Sequence edits to a nanobody designed against Staphylococcus aureus uS15

The target is uS15, a protein of the small ribosomal subunit of Staphylococcus aureus. The site is a mostly helical surface where hydrophobic side chains lie among charged ones.

Target sequence: MAISQERKNEIIKEYRVHETDTGSPEVQIAVLTAEINAVNEHLRTHKKDHHSRRGLLKMVGRRRHLLNYLRSKDIQRYRELIKSLGIRR

Starting nanobody: QVQLVESGGGLVQPGGSLRLSCAASGFTVGDAALIWVRQAPGKGPEWIAYIGVFGNTERDDSTKGRFTISRDNAKNTLYLQMTSLKPEDTALYYCARVRPLTGEIIYRGPGTQVTVSS

Modelled complex:
Amino acid sequence: MAISQERKNEIIKEYRVHETDTGSPEVQIAVLTAEINAVNEHLRTHKKDHHSRRGLLKMVGRRRHLLNYLRSKDIQRYRELIKSLGIRR
Amino acid sequence: QVQLVESGGGLVQPGGSLRLSCAASGFTVGDAALIWVRQAPGKGPEWIAYIGVFGNTERDDSTKGRFTISRDNAKNTLYLQMTSLKPEDTALYYCARVRPLTGEIIYRGPGTQVTVSS
């Protein structure tokens, strides 16, 4: 676990698309973005941690899949999400 | 409760600089999406700058890169650094917490007046 549960809960609150949202693409992608950022920071000082690097690659792949899904389903939601996250193409 | 309190405004000569502060309580600025807005007399509100949950920033092109948003999570404070100030920058400046996906203002402060005049 790269980020605290408290941090994860706050990100979910910020990115839920409605009050009862527990699993929208927006929430999932935001949580993955926080996790990816945390592992990237860890790897800056632990460059030979191949276990964490493999985990990072899995998370990046999953986020890309979810982004592609959201883009195909709703281009406006996709554009607002990538803008809010700062991961613009 | 949630509170945003701006400070740092005042009278400044053209070409001058100011740094506005927005002290937050009741939430952590590092977990939030925040903006600076200004409103001149007789005009509608004008979006100036945004900082997202992950620290990504955007600013309105109308300020020509003269204004920079930042935050200090240890002090729970948002900043707006303004340089090369012009008379048309005269306005009430306030910070606001927004929903990151919609831009909807959830909370705002009362604002701090900036007046640029000789």

Numbering is sequential along each chain. Initially, the binder's CDR2 and CDR3 cover target I11, Y15, L81 and L85, while binder D31 and R97 form salt bridges with target R7 and E14, respectively. All structures and binding effects are computational predictions, with no experimental measurements behind them. Each mutant is made from, and compared with, the best binder so far, called the parent sequence.

1. V53→Y + P100→V + T102→G. Binder V53 (CDR2) and P100 (CDR3) both rest against target E14 and Y15; T102 (CDR3) has no lasting contact. The mutant comes out far ahead in the prediction and becomes the parent sequence. Both sets of contacts persist, while Y53 also reaches target I11 and hydrogen-bonds to R7, and the V100 backbone bonds to target S84. Fuller coverage of the site plausibly helps, though this comparison cannot apportion credit.

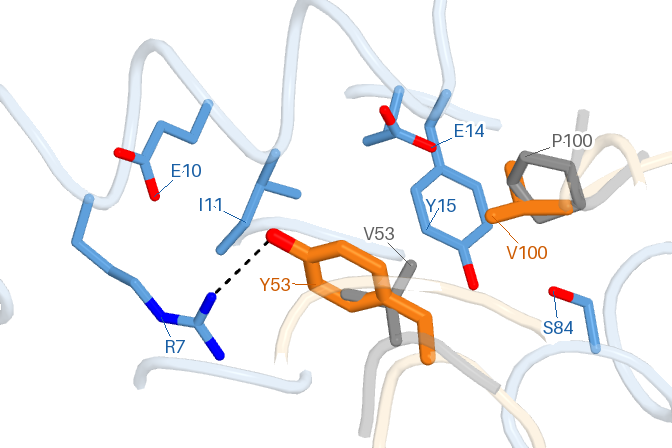
V53→Y + P100→V near target R7, I11, E14, Y15 and S84, with old side chains gray, new ones orange and target residues blue. Dashes in these pictures mark polar contacts in a single prediction; the text goes by what most predictions agree on, which may be fewer bonds.

2. V100→K. The valine touches target E14, Y15 and S84. Lysine is predicted to impair binding severely, and no reliable complex emerges. A long, charged side chain probably fits poorly here, despite the nearby glutamate.

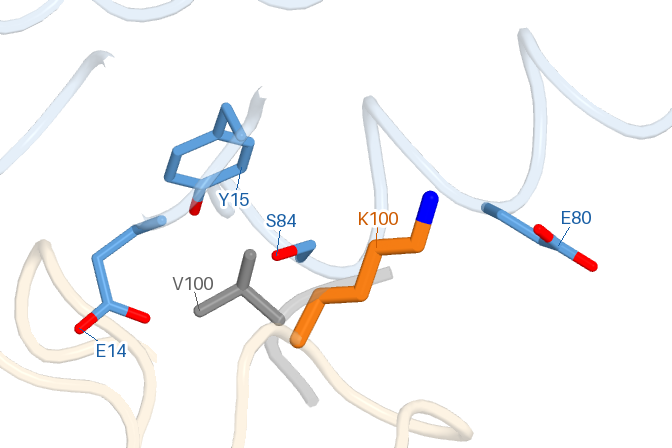
V100→K with target E14, Y15, E80 and S84.

3. L101→S. This CDR3 leucine lies against target Y15, E26 and L81. The mutant falls far behind in the prediction and cannot be placed with confidence. Small, polar serine presumably leaves the hydrophobic patch uncovered.

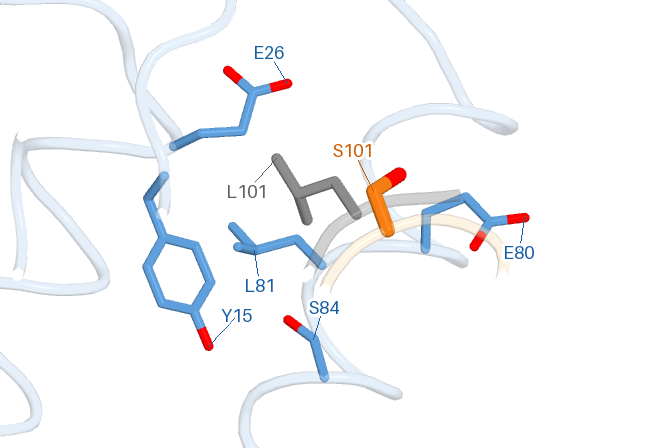
L101→S with target Y15, E26 and L81.

4. E104→R. This CDR3 glutamate makes no consistent contact with the target. By the model, the mutant is slightly more likely to bind, and it is carried forward. Arginine finds no partner either, and binder Y53 loses its packing against target R7, so the contacts do not explain the gain.

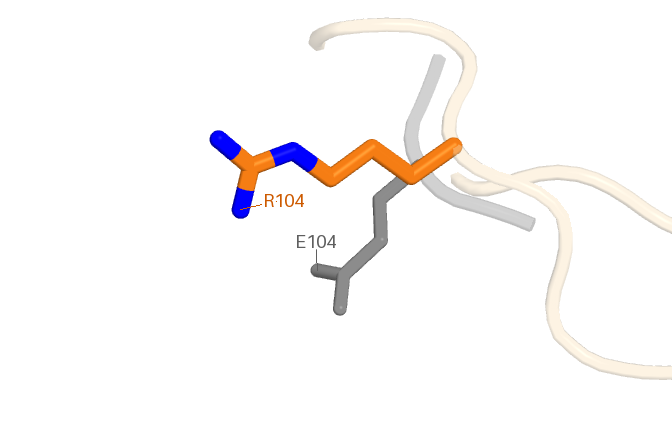
E104→R, with no target residue near enough to draw.

5. Y53→V. The tyrosine covers target I11, E14 and Y15. Reverting it is predicted to impair binding. Valine gains a backbone hydrogen bond to target R7 but leaves I11 to binder F54, and binder V100 loses its bond to target S84. The larger ring seems to fill this surface better.

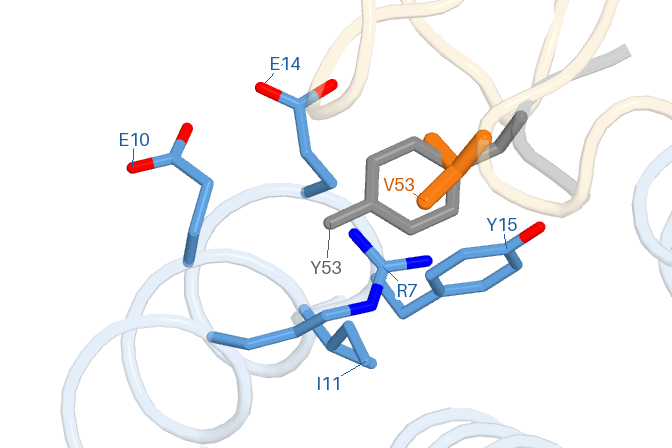
Y53→V with target R7, I11, E14 and Y15.

6. G52→H + N56→Y + V100→I. In CDR2, G52 grazes target S84, while N56 bonds to the target K83 backbone and touches G86; V100 meets target E14, Y15 and S84. The mutant is far less likely to bind, by the model, and lacks a dependable pose. All three residues grow, so crowding is possible.

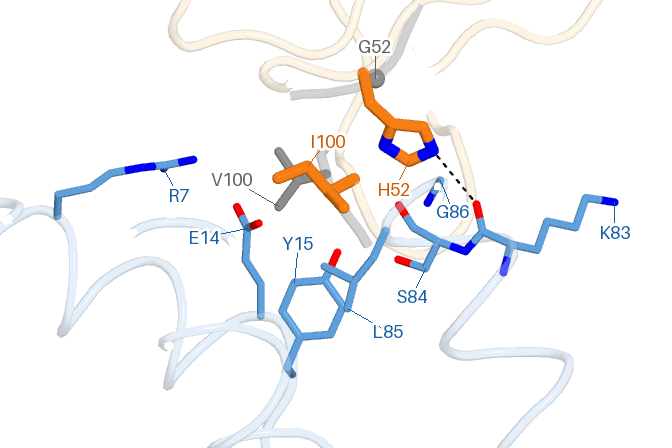
G52→H + V100→I near target E14, Y15, K83 and S84, with the old binder laid onto the new pose.

7. D31→F + Y53→V + G102→S. D31 (CDR1) pairs with target R7, Y53 covers target I11, E14 and Y15, and G102 skims target E80. The prediction puts this mutant far behind. F31 lies against target R7 and E10 without the salt bridge, V53 misses I11, and hydrogen bonds to target K83 and S84 disappear. Losing the charge pair may compound the cost of valine.

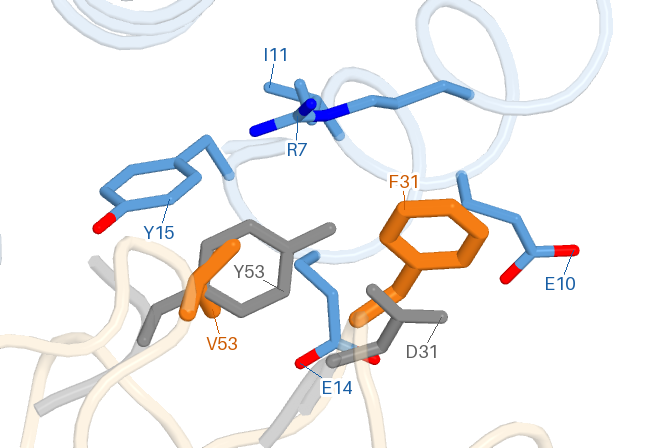
D31→F + Y53→V with target R7, E10, I11, E14 and Y15.

8. Y53→V + V98→T + V100→P. Y53 and V100 share target E14 and Y15, also reaching I11 and S84, respectively; V98 (CDR3) has no regular partner. The combination is predicted to impair binding. T98 only brushes target E14, proline preserves its predecessor's contacts, and V53 loses target I11. Removing the ring could suffice to explain this, given mutant 5.

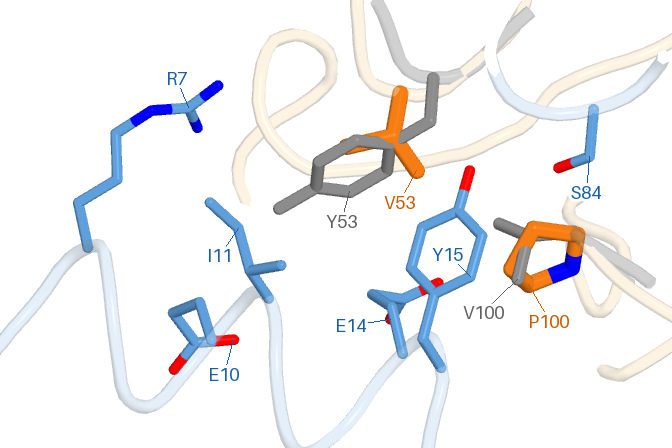
Y53→V + V100→P with target I11, E14, Y15 and S84.

9. Y53→F. The tyrosine ring sits on target I11, E14 and Y15. The mutant comes out about level in the prediction, and the parent sequence stays. Phenylalanine keeps those contacts and also touches target R7, suggesting that the ring matters more than its hydroxyl.

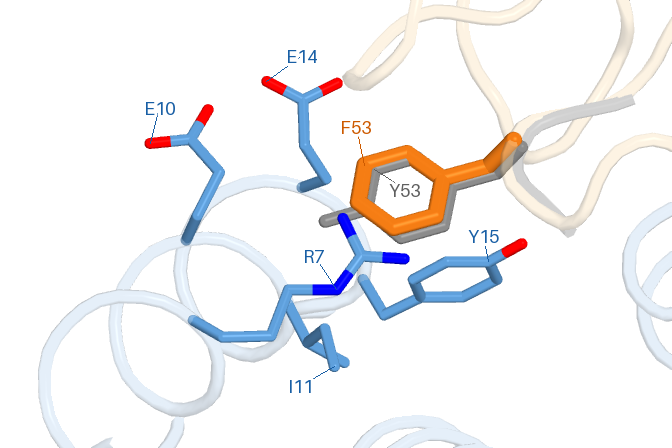
Y53→F with target R7, I11, E14 and Y15.

10. G102→Y. Glycine makes only glancing contact with target E80. The edit is predicted to improve binding slightly and joins the parent sequence. Tyrosine leans on E80 and hydrogen-bonds to it through the binder backbone, probably extending the interface a little.

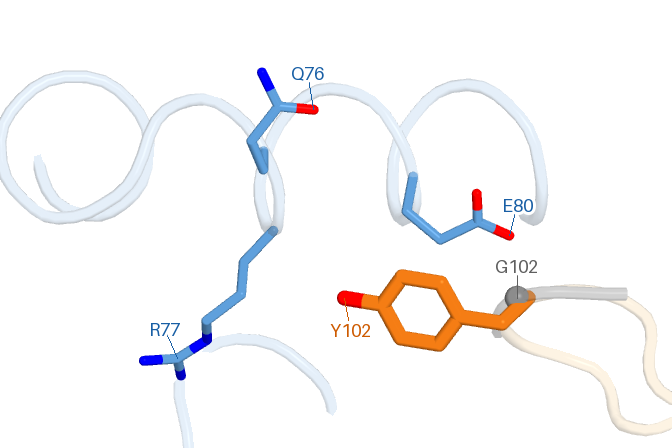
G102→Y with target Q76, R77 and E80.

11. F54→Y + R97→H + L101→S. F54 (CDR2) nestles among target Y15, T33, A34 and L85, R97 (CDR3) pairs with target E14, and L101 meets target Y15, E26 and L81. This mutant comes out far behind in the prediction, with no trustworthy placement. Serine alone was already very costly, so the other edits cannot be judged.

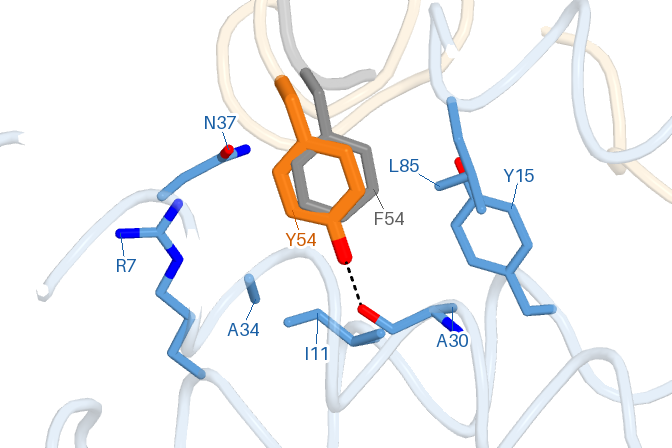
F54→Y with target Y15, A30, A34 and L85.

12. Y102→D. The tyrosine contacts target E80. Aspartate makes the nanobody much less likely to bind, by the model. That contact vanishes, as do the hydrogen bonds from binder Y53 to target R7 and binder V100 to target S84, while CDR3 picks up target R16 and V17. Repulsion from E80 may displace the loop.

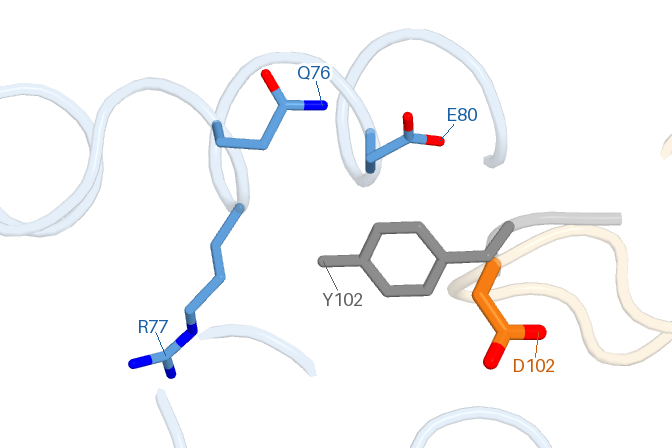
Y102→D with target Q76, R77 and E80.

13. Y53→I + V100→P + Y102→G. In the current parent sequence, Y53 contacts target R7, I11, E14 and Y15, V100 meets target E14, Y15 and S84, and Y102 engages target E80. Together the edits are predicted to impair binding greatly. Isoleucine still reaches I11, but the hydrogen bonds to target E80, K83 and S84 are gone. A new salt bridge from binder E58 to target R88 apparently cannot compensate.

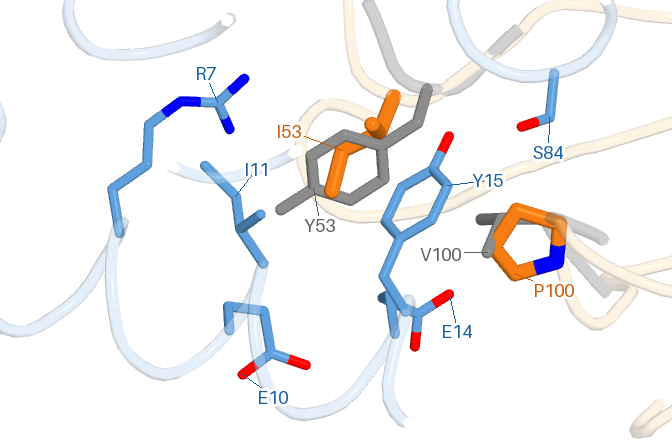
Y53→I + V100→P with target R7, I11, E14, Y15 and S84.

14. T28→S + V100→P + Y102→R. T28 (CDR1) has no persistent contact; V100 touches target E14, Y15 and S84, and Y102 touches target E80. The mutant lands far behind in the prediction. S28 remains unengaged and proline keeps valine's contacts, but arginine bonds to the target V17 backbone instead of pairing with E80. Binder Y53 also loses its hydrogen bond to target R7, so the interface may have shifted.

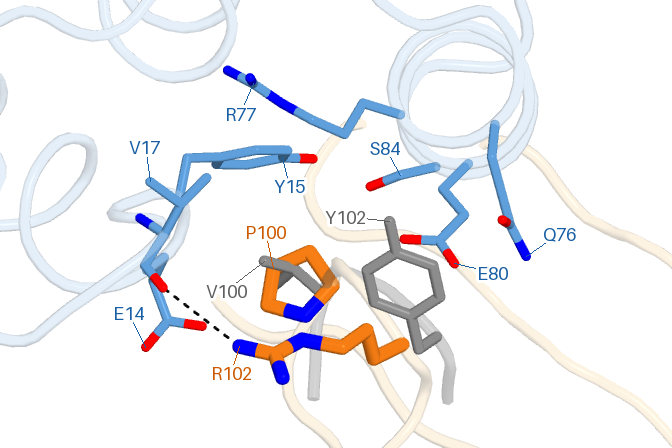
V100→P + Y102→R with target E14, Y15, V17, E80 and S84.

15. V100→P. Valine rests on target E14 and Y15, its backbone bonded to S84. Proline alone is predicted to impair binding. Those contacts survive, but binder R99 gains bonds to the target backbone at E14 and R16, and binder Y53 loses its bond to target R7. Proline's constrained backbone may change how the loops sit.

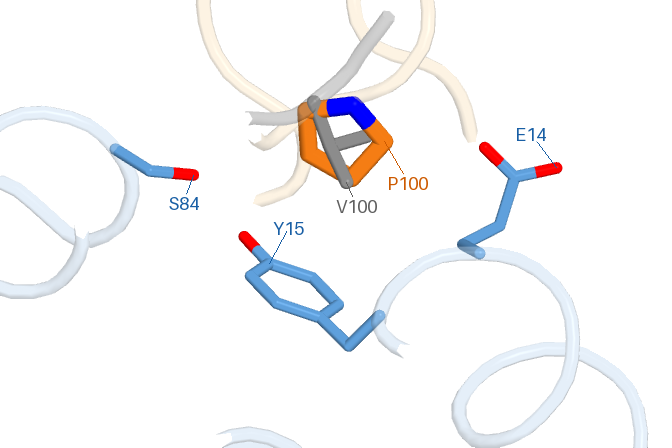
V100→P with target E14, Y15 and S84.

16. F54→R + N56→F + V100→F. F54 contacts target Y15, T33, A34 and L85, N56 bonds to the target backbone at K83 and S84, and V100 meets target E14, Y15 and S84. By the model, binding is far less likely, and the arrangement is uncertain. A buried charge, lost hydrogen bonding or excess bulk could each contribute.

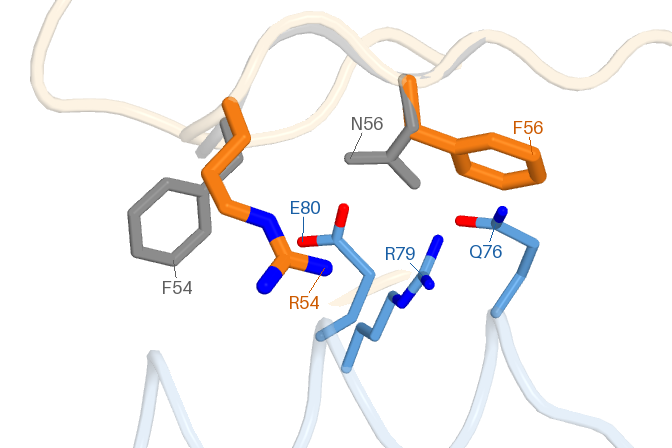
F54→R + N56→F near target Q76, R79 and E80, with the old binder laid onto the new pose.

17. D31→Y + Y53→V + G103→L. D31 pairs with target R7 near the similarly acidic E10, Y53 spans target R7, I11, E14 and Y15, and G103 (CDR3) has no stable partner. The prediction places the mutant far behind. Y31 hydrogen-bonds to R7 and touches I11, V53 retains only E14 and Y15, and L103 adds no lasting contact. The new tyrosine apparently cannot offset the missing salt bridge, the smaller residue 53 and lost bonds to target K83 and S84.

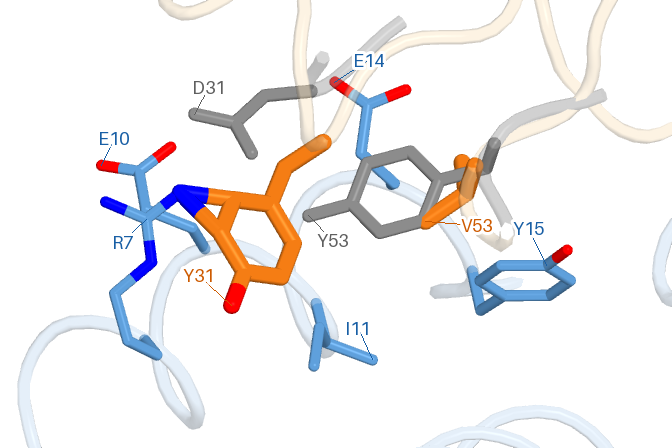
D31→Y + Y53→V with target R7, E10, I11, E14 and Y15.

18. Y53→V + V100→P + Y102→T. Y53 and V100 together cover target R7, I11, E14, Y15 and S84, while Y102 meets target E80. The edits are predicted to impair binding sharply. V53 holds only Y15, proline lacks the S84 bond, and threonine leaves E80. The first two edits are each unfavorable alone, and their costs probably accumulate.

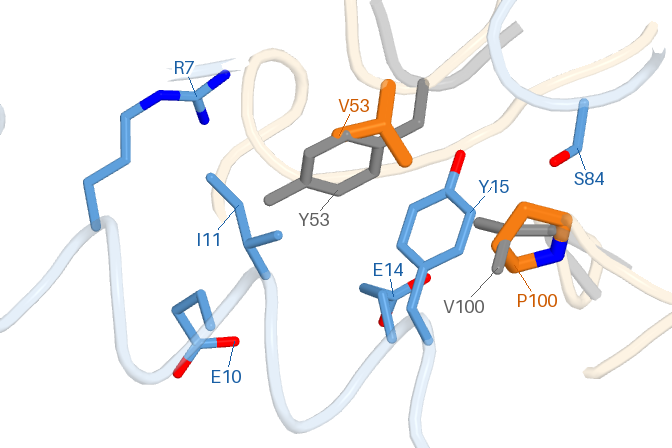
Y53→V + V100→P with target R7, I11, E14, Y15 and S84.

The best design is mutant 10, which carries V53→Y + P100→V + T102→Y + E104→R relative to the start. It comes out far ahead of the starting nanobody in the prediction, with moderate confidence in its modelled interface.

Final nanobody: QVQLVESGGGLVQPGGSLRLSCAASGFTVGDAALIWVRQAPGKGPEWIAYIGYFGNTERDDSTKGRFTISRDNAKNTLYLQMTSLKPEDTALYYCARVRVLYGRIIYRGPGTQVTVSS

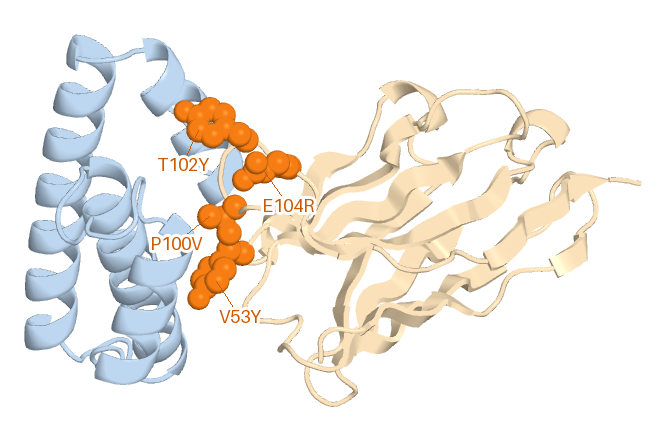
The final complex, with the target pale blue, the binder pale orange and side chains that differ from the start as orange spheres.

Against this target, the predictions favor a hydrophobic cluster around target Y15: an aromatic ring at binder position 53 that also reaches target I11, a compact valine at binder 100 and leucine at 101. Binder tyrosine 102, beside target E80, adds a little, as does binder arginine 104 for unclear reasons. The favored design also keeps binder F54 in the cluster, binder D31 and R97 paired with target R7 and E14, and binder N56 bonded to the target backbone, although these four were changed only alongside other edits. In the binder, the predictions argue against valine at 53, lysine or proline at 100, serine at 101 and aspartate at 102.